# Nanobody variants against the Thalassospira UPF0235 protein COO20_20815

Target, UPF0235 protein COO20_20815 from Thalassospira: MIAKPACEMLPDGGAVRLYLRLTPKASRNAVGGCHQDADGQCRLKATVTTVPENGKANEALVKLLAKTAKWPKSAIEIVSGQTDRNKVLTIAGDAMQIMAQINIWTGEN

Starting nanobody (VHH): EVQLVESGGGVVQPGGSLRLSCAASGFTLSEYNTYWYRQAAGIERELIAAILPDGTTMYVDSVKGRFTISRDNSENTMYLQMNSLRAEDTGLYYCARRLTPSPNIGKPLELIWGQGTLVTVSS

Predicted starting complex, target first:
């Protein structure tokens, strides 16, 4: 099966685009693993305990990623899928460092 | 004075190989994330490979399997071995170092650049 990776570097090396699948109202906050869409897109899996209302789940997601990776929350922006479980984020900074962390979470490499 | 000096560029045929060198002075290569970028005419510089202080290497998909970044700490020199070269690999190749040794997350990536070495892949 041919899969598209969960993250890709922007050309200047100053950010990473991350494809993610968020499950709100879960039993625990967690990040890790890969969810593969029907079109072959791998998405980093994340769960949050918060409800998916008024951006609360999105705020919890950003907080979870920032805490787990020890990244500033300001580095993380949801750029697509604000009201969808399937999200696209950007992580600003040294793309090689960022991808190394994401690959650990997805188990890819 | 911090300096990065690239060498090894040249003209090659498709399918050929080149090895680029980046000699560093004024700092220790293994203390910083260091990178190879390339720039085709009329296009912004693009990242192609990096090597971290611990020796971890990363590549963009377009060069993965064909290019190998490496470092010789005793010579304070970084290399890019380029195999199976294609016409689209033509461009000016730069080595670069992160401005600081610490990870730079949530801030713009700031780099110190070499002067570049030209690679031309043509029949």

Residues were numbered sequentially along each chain, not by an antibody scheme. All structures and binding effects were computed rather than measured, and may be mistaken.

The site joined three stretches of the target: M9 with the P11–G14 loop, the K70–P72 loop with nearby A75, and a segment running from A92 through loop residues G93 and D94 into the helix bearing M96, Q97 and I98.

In the starting model, binder N33 and Y35 of CDR1 hydrogen-bonded to target D94, and binder R98 of CDR3 formed a salt bridge with it. The binder's framework residues Y37 and L47 bonded to the target backbone at D12 and P11, respectively. CDR2 lay against target M96, while CDR3 reached across the helix toward target W71 and P72. Each mutant was built on the best design so far, called the template.

## CDR2 and the target helix

M58Y replaced a CDR2 methionine that rested against target M96 and M99. With M58Y introduced, the predicted affinity held steady, and the starting design remained the template. The tyrosine kept target M96 but not M99, and binder N33, P103 and I105 lost their contacts with target Q97. An aromatic ring could apparently stand in for methionine on this nonpolar surface.

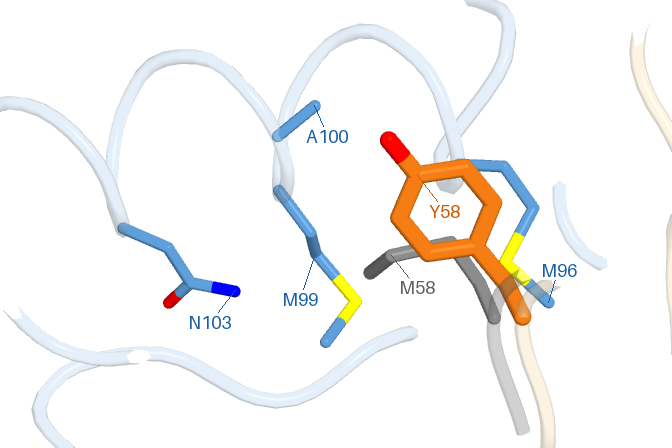
M58Y near target M96, M99, A100 and N103, with the old side chain gray, the new one orange and target residues blue. Each close-up shows one of several predicted models, with close polar atoms joined by dashes; the description keeps to bonds found in a majority of the models.

M58K exchanged the same methionine, beside target M96 and M99, for lysine. The computed result was a loss of binding relative to the template, and the mutation was dropped. The mutant could not be placed reliably on the target. Lysine is long and flexible like methionine, so its charge next to nonpolar side chains was the likely liability.

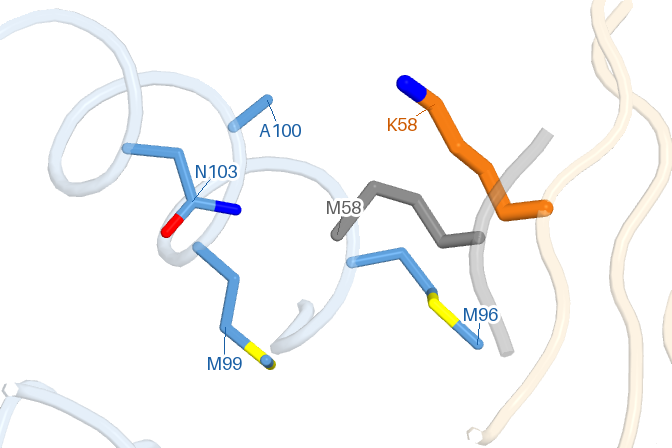
M58K with target M96, M99, A100 and N103.

## CDR3 between the target loops

N104R changed a CDR3 asparagine whose backbone hydrogen-bonded to that of target D94. The mutation left predicted affinity about the same and was not kept. The arginine found no lasting partner, while binder Y35 gained a contact with target M96. The long, charged side chain probably stayed in solvent, where it cost little.

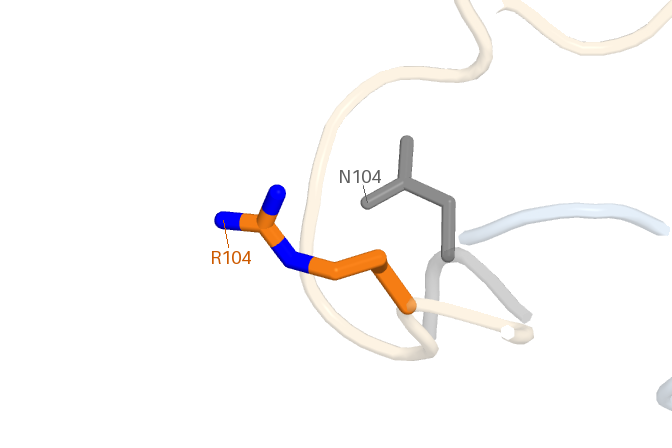
N104R, with no target residue near enough to be drawn.

I105Q and G106E were made together. Binder I105 had nestled among target W71, P72, Q97 and I98, and binder G106 had shared a backbone hydrogen bond with target A92. With both introduced, the modelled affinity fell, and the template was unchanged. No dependable binding geometry emerged. Polar groups may have suited this largely hydrophobic patch poorly, although neither mutation could be blamed separately.

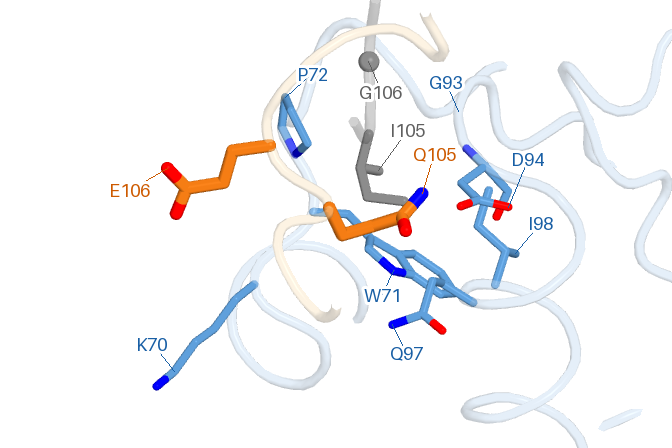
I105Q and G106E with target K70, W71, P72, G93, D94, Q97 and I98.

## CDR2 and CDR3 around target M96 and P72

A50L was paired with K107Y. Binder A50, in CDR2, had touched target M96, while binder K107, in CDR3, had only grazed target G93. The prediction was a gain in binding over the template, and this double mutant became the new template.

Binder L50 sat against target M96, and Y107 against target P72. Binder M58 traded target M99 for Q97, binder I105 gained a backbone hydrogen bond with target D94, and binder N33 and P103 let go of target Q97. Leucine plausibly covered target M96 more fully than alanine, and aromatic rings often stack well on proline, but the credit could not be divided.

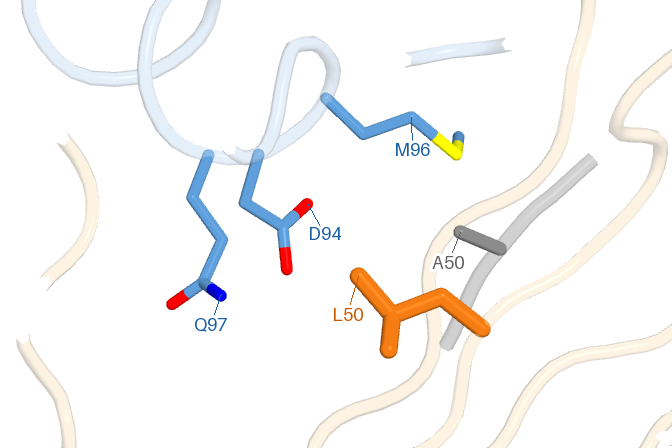
A50L with target D94, M96 and Q97.

M58I altered the binder methionine that now lay against target M96 and Q97. The mutation severely compromised predicted affinity and was discarded. The model gave no trustworthy placement. Since tyrosine had been tolerated on the earlier template, shape seemed a likelier cause than size: isoleucine branches next to the backbone and has less reach than methionine or tyrosine.

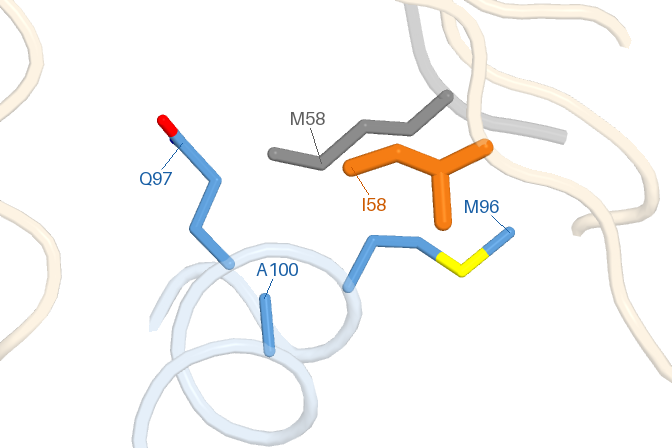
M58I with target M96, Q97 and A100.

L50A and N104G removed the leucine touching target M96 and an asparagine that had no stable target contact in this template. With the pair introduced, the computed affinity fell, so both L50 and N104 stayed. Alanine only brushed target M96, glycine found no partner, and binder L109 gained a contact with target G13. Thinner packing on target M96 was a plausible cause, though glycine might also have loosened CDR3.

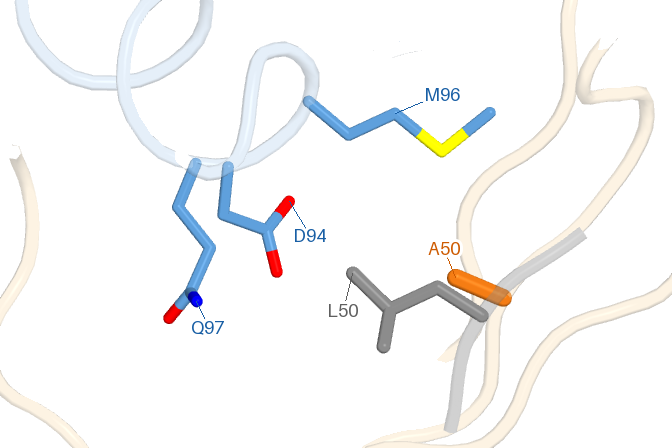
L50A with target D94, M96 and Q97.

## CDR1 and CDR3 around target A92–D94

Y35N was combined with G106K. Binder Y35 had both hydrogen-bonded to and leaned on target D94, whereas binder G106 had only skimmed target W71, P72, A75, A92 and G93. The result was a large predicted loss of binding, and neither mutation was kept. The bound arrangement was too uncertain to interpret. Asparagine may have fallen short of target D94, and lysine may have brought charge into a mostly nonpolar spot.

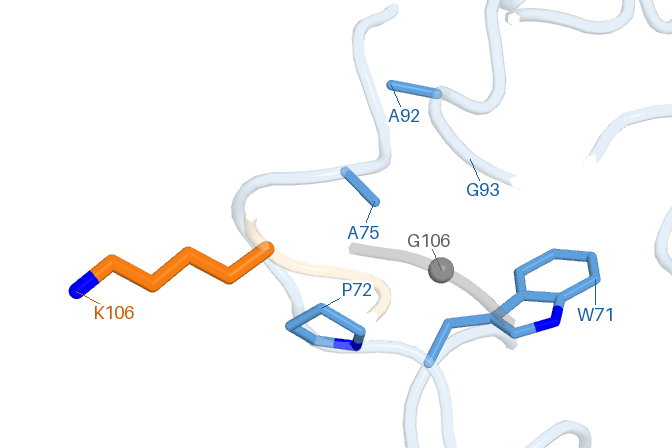
G106K, laid onto the template's pose, with target W71, P72, A75, A92 and G93.

Y35V changed only the tyrosine that engaged target D94. The mutation sharply reduced expected affinity, and the template was retained. The complex again could not be modelled with confidence. Valine has neither the hydroxyl nor the reach of tyrosine, so it presumably gave up both interactions. Replacing Y35 could thus be very costly by itself, which left the effect of G106K unresolved.

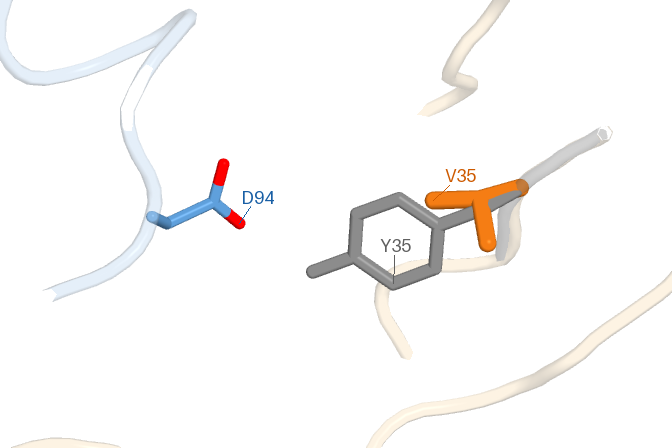
Y35V, laid onto the template's pose, with target D94.

G106Y put a ring on the glycine that lightly touched target W71, P72, A75, A92 and G93. With G106Y introduced, the predicted affinity held steady, and glycine was kept. The tyrosine lay against target W71, P72 and I98 and hydrogen-bonded to target Q101. These added contacts brought no net benefit, perhaps because accommodating the ring cost the loop as much as it gained.

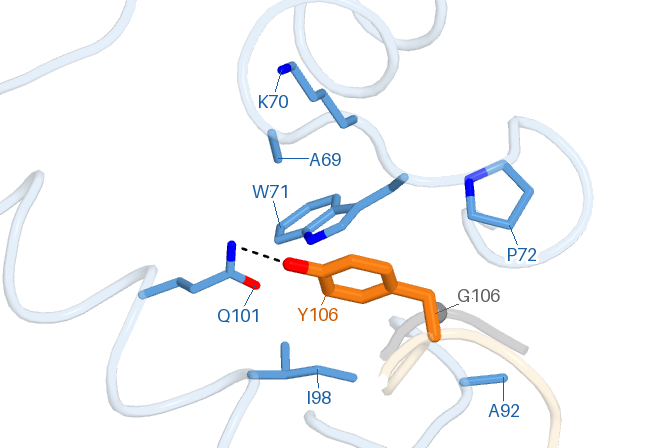
G106Y with target A69, K70, W71, P72, A92, I98 and Q101.

## Along the CDR3 contact surface

L109Y enlarged a leucine seated on target G14 and D94. Computed binding showed a large loss relative to the template, and the mutation was set aside. The tyrosine touched target G13, G14, G93 and D94, but binder E46 lost target P11, and binder I105 lost its backbone bond to target D94. A glycine-rich surface is mostly backbone, with few side chains that can move aside, so the ring may have pushed neighboring contacts apart.

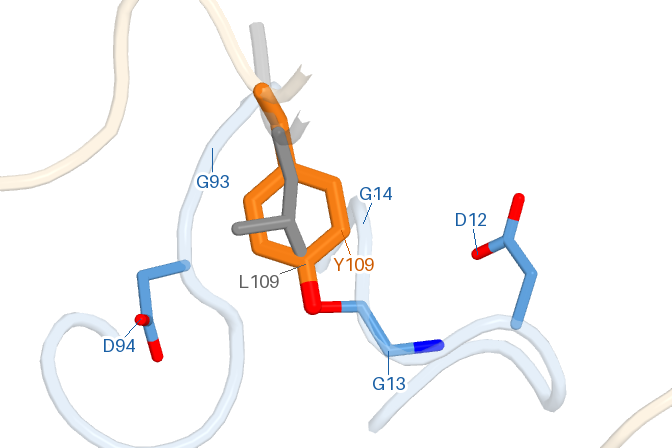
L109Y with target D12, G13, G14, G93 and D94.

I105F replaced the isoleucine that contacted target Q97 and I98 and shared a backbone hydrogen bond with target D94. The mutation badly compromised modelled affinity and was not carried forward. No reliable contacts could be read. The rigid ring was probably too bulky for a position where the two backbones ran so close.

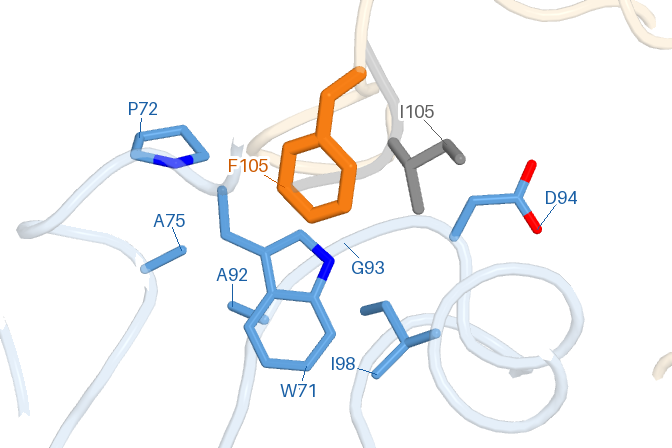
I105F with target W71, P72, A75, A92, G93, D94 and I98.

Y107L replaced the tyrosine resting on target P72. With Y107L introduced, the predicted affinity rose, and this mutant became the template. The leucine made only glancing contact with target P72, G93 and D94, while binder L50 gained a contact with target Q97. The leucine's own contacts did not explain the gain, though a smaller side chain may have let the binder settle better elsewhere.

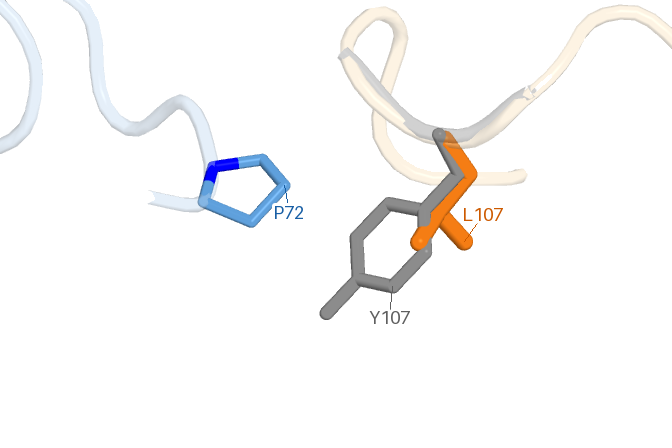
Y107L with target P72.

N104F changed an asparagine that, in the new template, hydrogen-bonded to the backbone of target K70. The outcome was a steep drop in computed binding, so asparagine stayed. The phenylalanine pressed against target W71 and I98, and binder L50 lost target Q97. The ring could not supply the hydrogen bond and, unlike the earlier arginine, settled on the hydrophobic patch, possibly pulling CDR3 out of position.

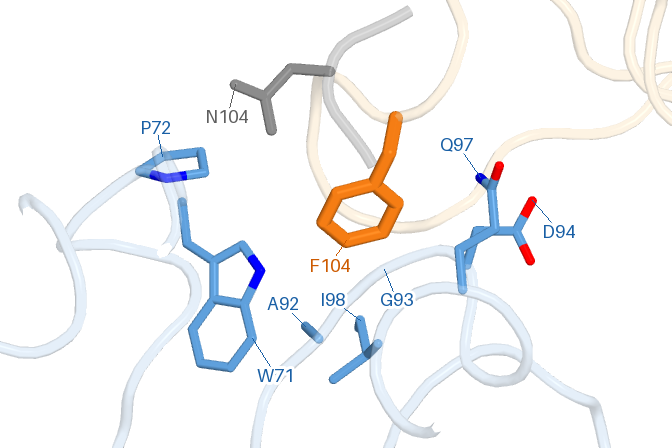
N104F with target W71, P72, A92, G93, D94, Q97 and I98.

I105P replaced an isoleucine that now touched target Q97, I98 and Q101 and still bonded to the backbone of target D94. The mutation boosted predicted affinity and entered the template. Proline kept the backbone bond, presumably through its carbonyl, but packed only against target Q97, which binder L50 no longer touched. Since packing had diminished, the likelier benefit was that proline held the loop near its bound shape.

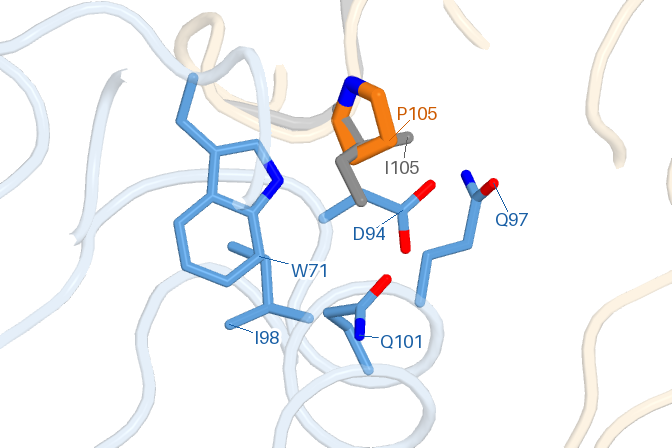
I105P with target W71, D94, Q97, I98 and Q101.

## The target helix and the G13–G14 loop

M58L and L109N were made together. Binder M58 had contacted target M96 and Q97, and binder L109 had covered target G13, G14 and D94. With both introduced, the expected affinity fell sharply, and the template stood. The mutant had no well-defined position on the target. Leucine may have lacked the reach of methionine, and asparagine the nonpolar surface of leucine, but their effects were not separated.

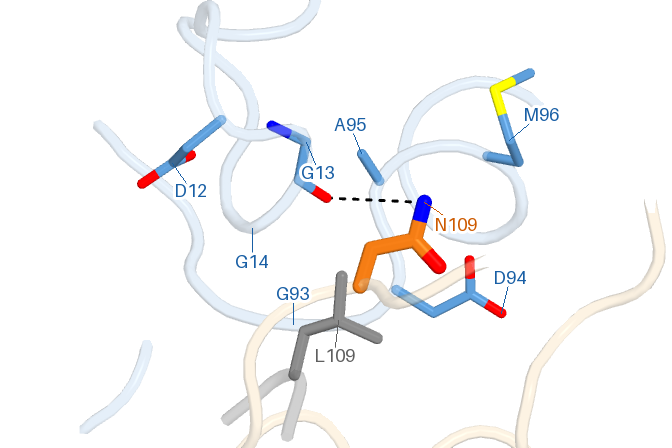
L109N with target D12, G13, G14, G93, D94, A95 and M96.

## The whole interface

The best design in the series differed from the start by A50L, I105P and K107L: EVQLVESGGGVVQPGGSLRLSCAASGFTLSEYNTYWYRQAAGIERELIALILPDGTTMYVDSVKGRFTISRDNSENTMYLQMNSLRAEDTGLYYCARRLTPSPNPGLPLELIWGQGTLVTVSS

Its predicted binding was far better than that of the starting nanobody, and its interface was modelled with moderate confidence.

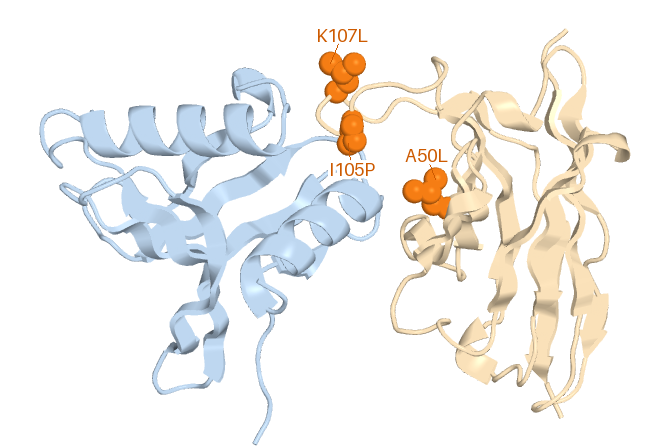
The final complex, with the target pale blue, the binder pale orange and the side chains changed by A50L, I105P and K107L as orange spheres.

The predictions favored a binder that surrounded target D94 with polar partners: hydrogen bonds from N33 and Y35, a salt bridge from R98 and a backbone bond from position 105. Binder Y37, E46 and L47 held the target's P11–G13 stretch, and binder L52 touched target Q97. These four, like N33 and R98, were never varied, so their roles rested on modelled contacts alone.

Against target M96, the favored binder side chains were a long, uncharged methionine at 58 and probably leucine at 50, which was only changed alongside other mutations. In CDR3, the predictions favored a small polar asparagine at 104, proline at 105 and leucines at 107 and 109, with glycine sufficient at 106.

They argued against lysine or isoleucine at binder position 58, against giving up tyrosine at 35, and against aromatic bulk at 104, 105 or 109. Touching more of the target was not enough, and the predictions favored side chains that fitted around the hydrogen bonds to target D94 without disturbing them.